Student: The target is the thiamine biosynthesis protein ThiS, from the Bacteroidota/Chlorobiota group: MNIKINGEILELNEKTNLSEFVTHRLNGKEPRGIAVALNDMIIPKSKWNETILSENDNVEIVHAVQGG

The starting nanobody is: QVQLQESGGGLVQAGGSLRLSCAASGNIPRIRIMGWYRQAPGKEREFVASISRSGRTNYADSVKGRFTISRDNAKNTVYLQMNSLKPEDTAVYYCAVIAPRSASDPDLYIYWGQGTQVTVSS

Folding the sequences together gives this model.
């Protein structure tokens, strides 16, 4: 299936939840100071394990910047 | 740089209402998502609500049905109408904005306000 990640198309060969996807994209780094939007809805970290990616989903991994 | 100015916090009795506002200013191209988080003493910052440019909303389960998020795209302003407030809603509420740093940058960042205190007494 195909999804969009930070504006680029990615093919996934198997069913994947947000937690697995984010861990893989961060190369195992701690997801400190990031937010994840799925189809322009922020998905809180407590919901990542239960959120399954579907065909044509738009995923944005967003790093926090301290407001001034 | 993004500048976020929050207002509308304060002290209110349980069952009462407050309306928070947050205006985003500075050199921000098109803001994608605006939202609110909150942090109670001794707890981690938690998601409250978000709204996309097109008006698509998401709410934490704990506030669904009591809080309403809205935005004015022309003013880059997000609002949080908080009704039926409970003591457990007491927290510092933070405005959040997701936007690119510049019109030519495909990457998105989340920006935080300084926070506004909401205190709900019984």

Tutor: Every structure and change in binding discussed here comes from prediction rather than measurement.

Student: Numbering each chain sequentially, the first candidate has S52→Y and I110→Q. Binder S52 in CDR2 grazes target D40, while I110 in CDR3 rests against target V62 and A64 and forms backbone hydrogen bonds with H63 and V65. What happens?

Tutor: Predicted affinity falls sharply, and no reliable complex emerges. Polar glutamine may suit that hydrophobic patch badly, though the bulky tyrosine could also contribute.

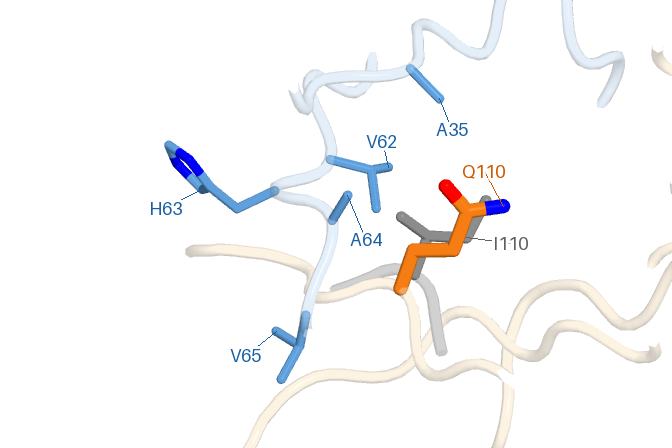
I110→Q near target V62, H63, A64 and V65, with the old side chain gray, the new one orange and target residues blue. Each close-up shows one of several predicted models, with close polar atoms joined by dashes; the text follows the consensus of the predictions, so the two can differ.

Student: What about R32→Y with I110→R? Binder R32 in CDR1 forms salt bridges with target D40 and E60, and I110 sits as before.

Tutor: The calculation strongly disfavors it and cannot place the binder with confidence. Removing a charge from acidic partners and adding one to a nonpolar patch could each be costly.

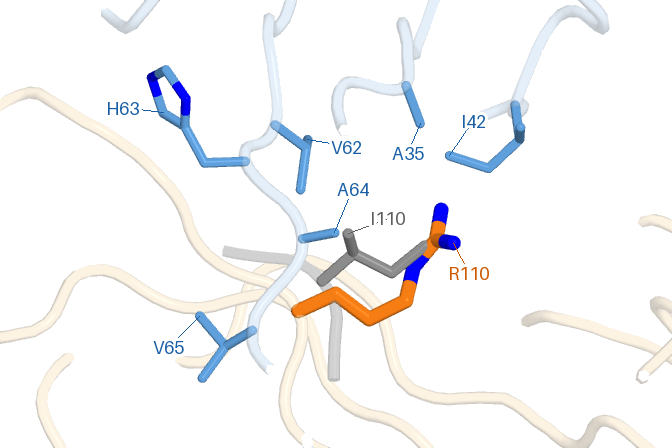
I110→R near target I42, V62 and A64.

Student: And S50→D alone? This CDR2 serine lies against target I42.

Tutor: It is a far poorer predicted binder, with no dependable pose. Aspartate probably pays heavily to shed water beside a hydrophobic side chain.

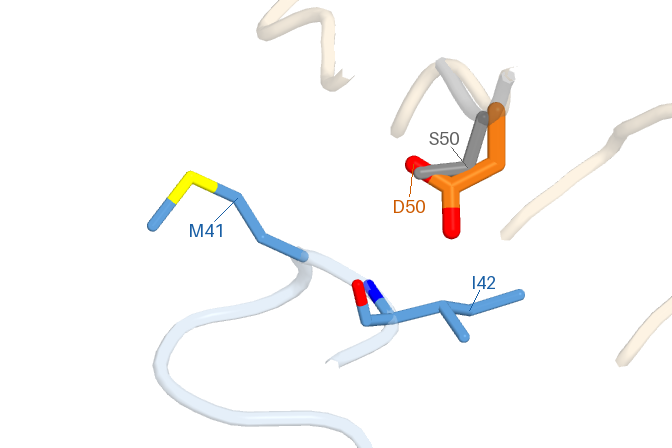
S50→D, laid onto the earlier pose, near target M41 and I42.

Student: Next is I33→V in CDR1, where isoleucine contacts target D40 and I42.

Tutor: Predicted affinity rises, making this the working design. Valine keeps only the D40 contact, and the pose shifts. In the binder's framework, Y37 gains a hydrogen bond to the target's I42 backbone, E44 gains one to target S46, and F47 moves from target I42 and P44 to M41. Binder R32 loses its bridge to D40. The smaller side chain may let the framework settle more favorably.

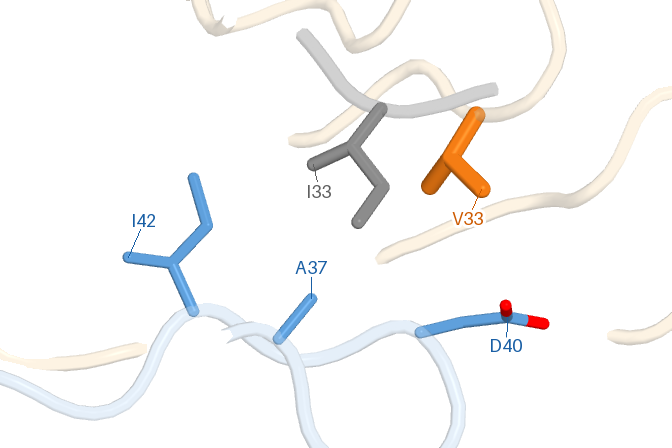
I33→V near target A37, D40 and I42.

Student: How do N58→S and L108→V fare? Binder N58 in CDR2 touches target M41 and hydrogen-bonds to the N39 backbone. L108 in CDR3 contacts target E60 and V62 and pairs backbones with H63.

Tutor: Predicted affinity drops steeply, leaving no trustworthy pose. Both side chains shorten and may no longer reach their partners, but their effects cannot be separated.

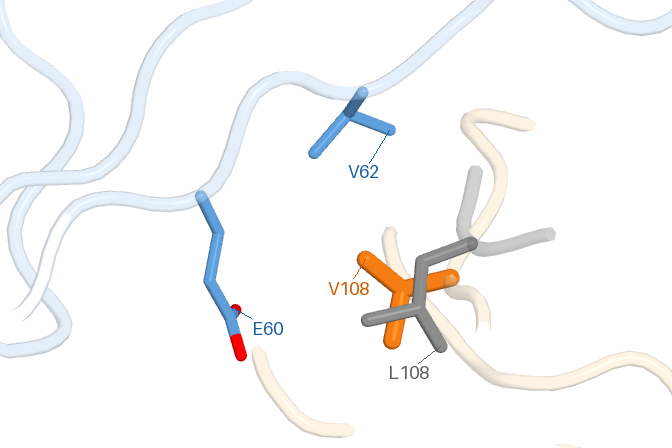
L108→V near target E60 and V62.

Student: What does Y111→P do? That CDR3 tyrosine leans on target V65.

Tutor: The swap is heavily disfavored by the calculation, and the binder's placement becomes uncertain. Proline removes the aromatic ring and constrains the backbone, possibly disturbing the hydrogen bonds of neighboring position 110.

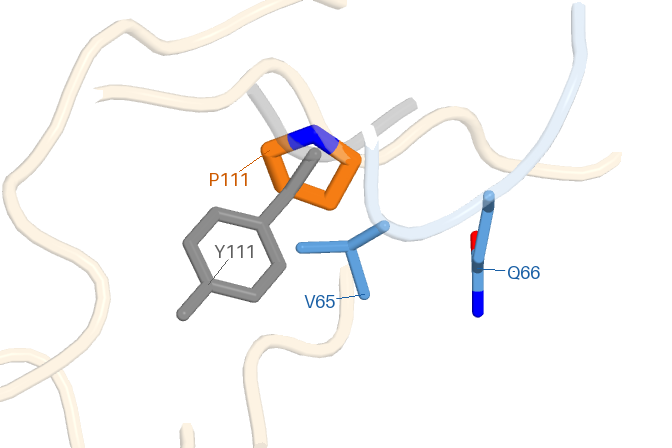
Y111→P, laid onto the earlier pose, near target V65 and Q66.

Student: Now R53→S with I110→L. Binder R53 in CDR2 has no lasting target contact. I110 currently touches target I42 and V62, with backbone bonds to H63 and V65.

Tutor: This is a much better predicted binder, and both swaps enter the working design. L110 keeps I42 and the backbone bonds but leaves V62, while binder I98 gains contact with I42 and W112 loses it. Leucine's different branching may fit better, though losing the arginine could also matter.

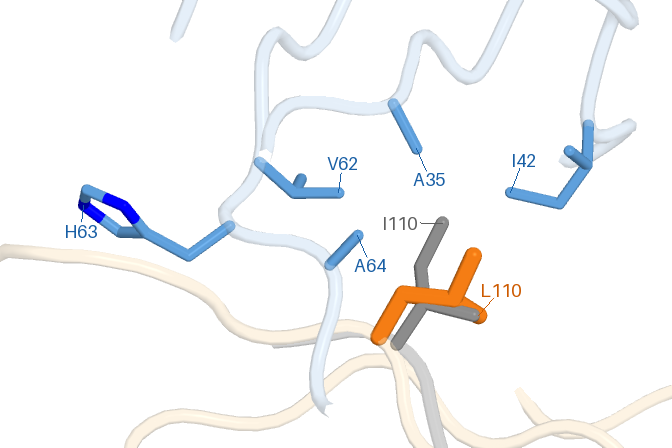
I110→L near target A35, I42 and V62.

Student: Then V33→A with L110→F? Binder V33 touches target D40, and L110 has the I42 contact and backbone bonds you describe.

Tutor: The calculation strongly disfavors the pair and finds no convincing arrangement. Phenylalanine may be too bulky for this spot, or alanine too small to reach D40.

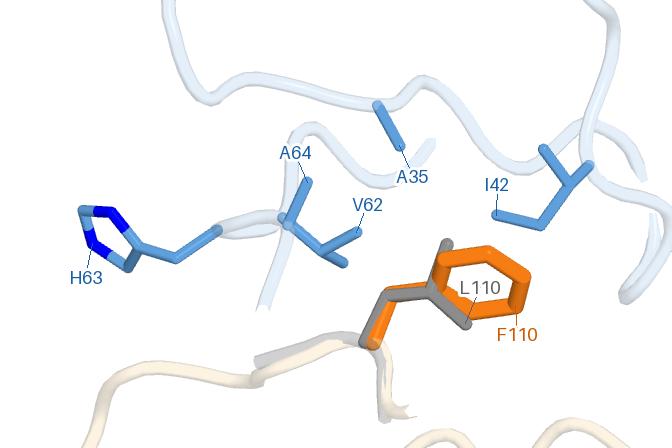
L110→F near target A35, I42 and V62.

Student: Consider L108→F and Y109→S in CDR3. L108 lies on target V62 and pairs backbones with H63, while Y109 covers target H63 and V65.

Tutor: Predicted affinity falls a long way. Both new residues merely skim the target, the pose shifts, and binder Y37 and E44 lose their hydrogen bonds. Serine probably cannot replace the ring's surface, and phenylalanine may fit poorly in leucine's place.

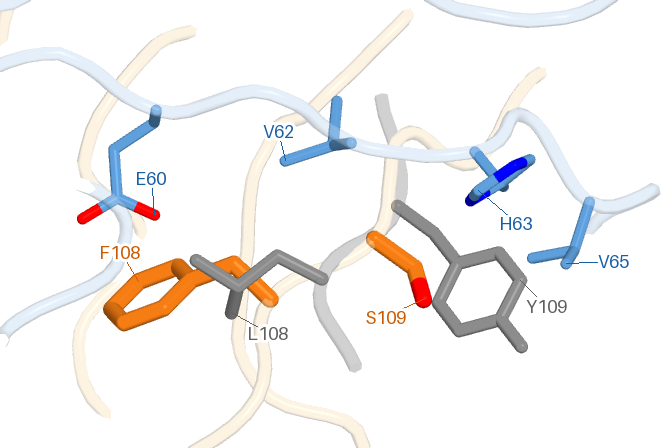
L108→F and Y109→S near target E60, V62, H63 and V65.

Student: What of L110→S with Y111→I, where the old side chains meet target I42 and V65, respectively?

Tutor: That gives a far poorer predicted binder. S110 retains the backbone bonds but loses I42, and I111 hardly reaches V65. Backbone pairing apparently needs side-chain packing around it.

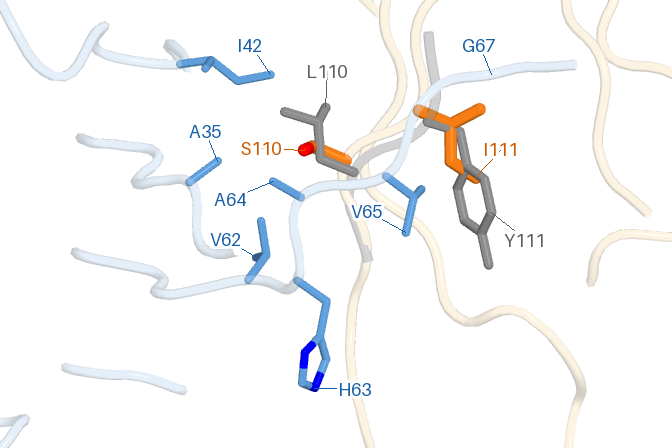
L110→S and Y111→I near target I42, H63 and V65.

Student: And D107→E with Y111→A? Binder D107 in CDR3 rests on target H63, and Y111 on target V65.

Tutor: Predicted affinity falls. E107 holds no steady contact, A111 only brushes V65, and the hydrogen bonds from binder Y37 and E44 disappear. Reduced packing at both ends of this CDR3 stretch is a plausible cause.

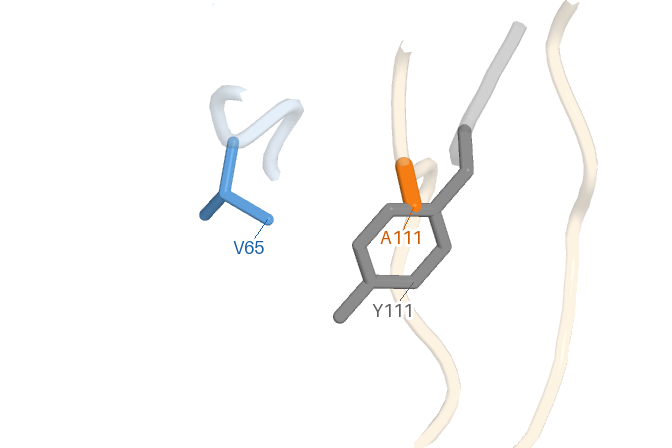
Y111→A near target V65.

Student: Suppose V33→I comes with Y109→L. The valine contacts target D40, and the tyrosine target H63 and V65.

Tutor: The calculation disfavors this candidate. I33 regains target I42, but L109 keeps only V65. Binder D107 also loses H63, and N58 its bond to target N39. Leucine may cover too little surface, although restoring isoleucine also undoes an earlier favorable swap.

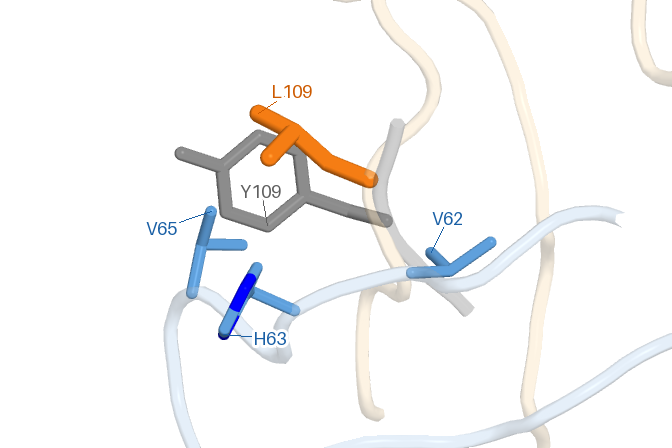
Y109→L near target V62, H63 and V65.

Student: How about L108→D with Y109→S? Together the old residues span target V62, H63 and V65.

Tutor: There is a large fall in predicted affinity. D108 sits near target E60, S109 makes only glancing contacts, and the pose shifts, losing the two framework hydrogen bonds. Repulsion between the carboxylates probably compounds the lost packing.

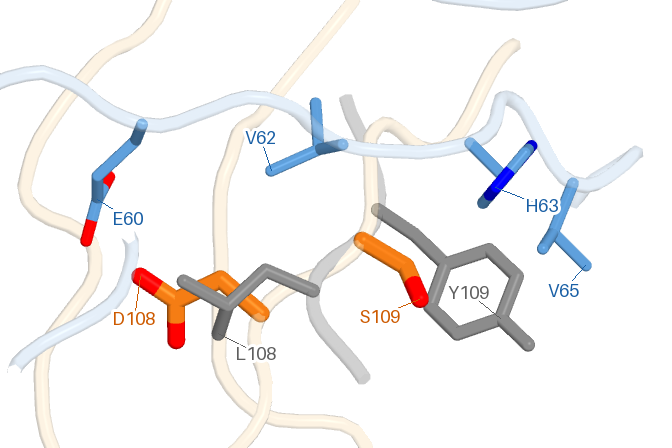
L108→D and Y109→S near target E60, V62, H63 and V65.

Student: Does P106→R matter? This CDR3 proline has no persistent contact with the target.

Tutor: It makes a poorer predicted binder. Arginine finds no steady partner either, and binder N58 loses contact with target M41. The contacts offer no clear explanation.

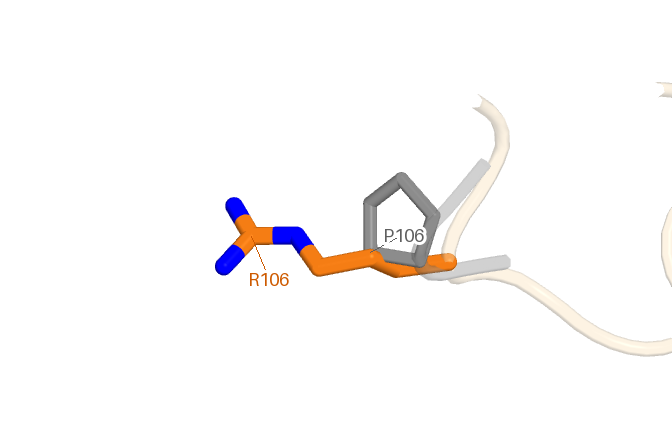
P106→R, with the old binder laid onto the new pose and no target residue close enough to draw.

Student: Next come I98→L and L108→T. Binder I98 in CDR3 touches target I42, while L108 meets target V62 and the H63 backbone.

Tutor: The pair is disfavored by the calculation. L98 moves to V62, and T108 keeps V62 but loses the backbone bond. The shifted pose brings binder V2 and Q3 to target G68, which apparently does not offset losses that include the Y37 and E44 hydrogen bonds.

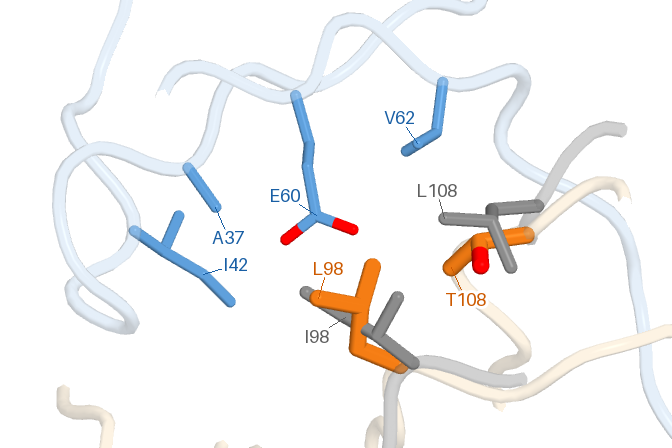
I98→L and L108→T near target I42, E60 and V62.

Student: What if L108→Y comes alone, at that same contact with target V62 and H63?

Tutor: Predicted affinity goes down. Tyrosine only grazes target E60 and V62, the backbone bond is gone, and binder E44 loses target S46. This single swap suggests that leucine's shape lets the backbones pair more readily than a large ring does.

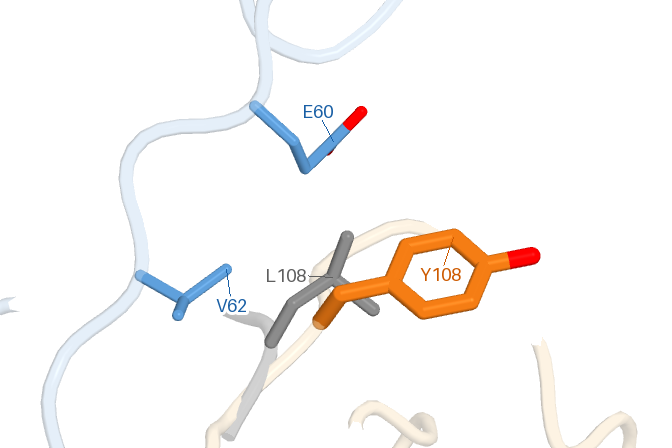
L108→Y near target E60 and V62.

Student: And P100→S together with P106→R? Neither CDR3 proline steadily touches the target.

Tutor: The calculation favors this candidate, which becomes the working design. S100 has no stable contact and R106 just brushes target E8, so contacts explain little. Since P106→R alone is disfavored, P100→S seems to make the difference, at least alongside arginine, perhaps by letting the loop relax.

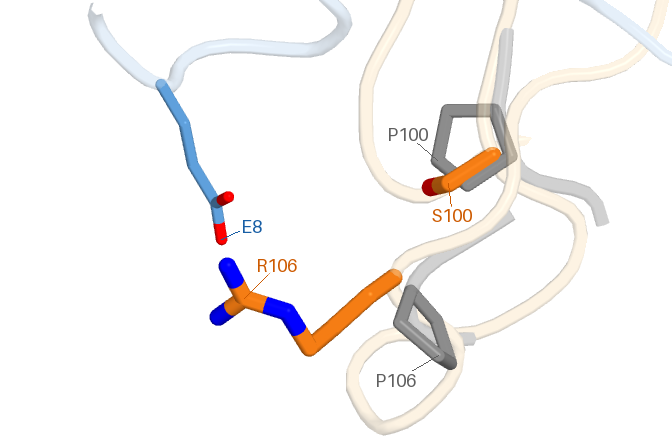
P100→S and P106→R, shown with target E8.

Student: What about R56→H in CDR2, where arginine lightly touches target D40?

Tutor: Predicted affinity is essentially unchanged, so the working design keeps arginine. Histidine touches D40 just as lightly, while binder D107 loses target H63. So marginal a contact at position 56 probably contributes little.

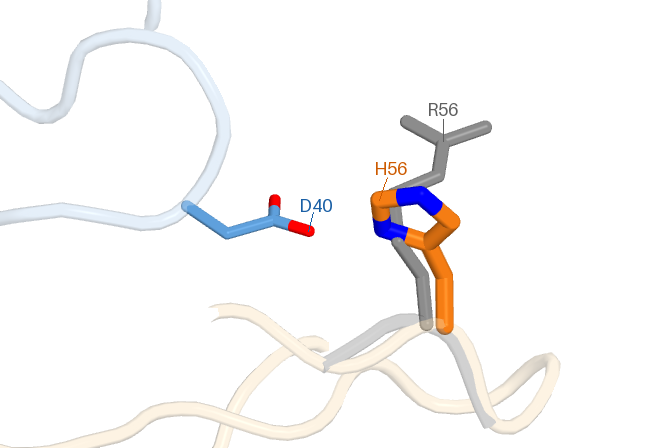
R56→H near target D40.

Student: Which design comes out best overall?

Tutor: The one carrying I33→V, R53→S, P100→S, P106→R and I110→L. It is a far better predicted binder than the start, with a confidently modelled interface. Its sequence is: QVQLQESGGGLVQAGGSLRLSCAASGNIPRIRVMGWYRQAPGKEREFVASISSSGRTNYADSVKGRFTISRDNAKNTVYLQMNSLKPEDTAVYYCAVIASRSASDRDLYLYWGQGTQVTVSS

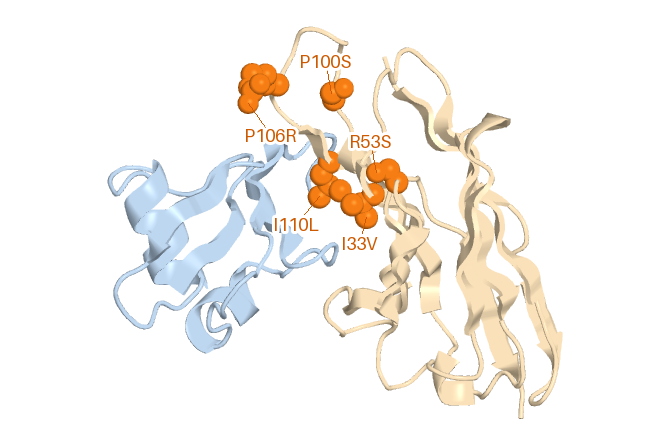
The whole final complex, with the target pale blue, the binder pale orange and side chains that differ from the start as orange spheres.

Student: So what does this target want from a binder?

Tutor: The predictions favor a CDR3 that pairs its backbone with target H63 and V65 and surrounds those bonds with well-fitting side chains. That means leucine at binder 108 against target V62, leucine at 110 and isoleucine at 98 against target I42, and tyrosines at 109 and 111 over target V65, with Y109 and D107 also covering H63.

Around target D40, they favor valine at binder 33, a small neutral serine at 50, and arginine at 32, which bridges both D40 and E60 in the final model. Framework Y37, E44 and F47 complete the interface at target I42, S46 and M41.

They disfavor aspartate at binder 50, tyrosine at 108 and proline at 111. Paired swaps, where the cause is less certain, also argue against polar, charged or aromatic residues at 110, a negative charge near target E60, and smaller replacements for the tyrosines at 109 and 111.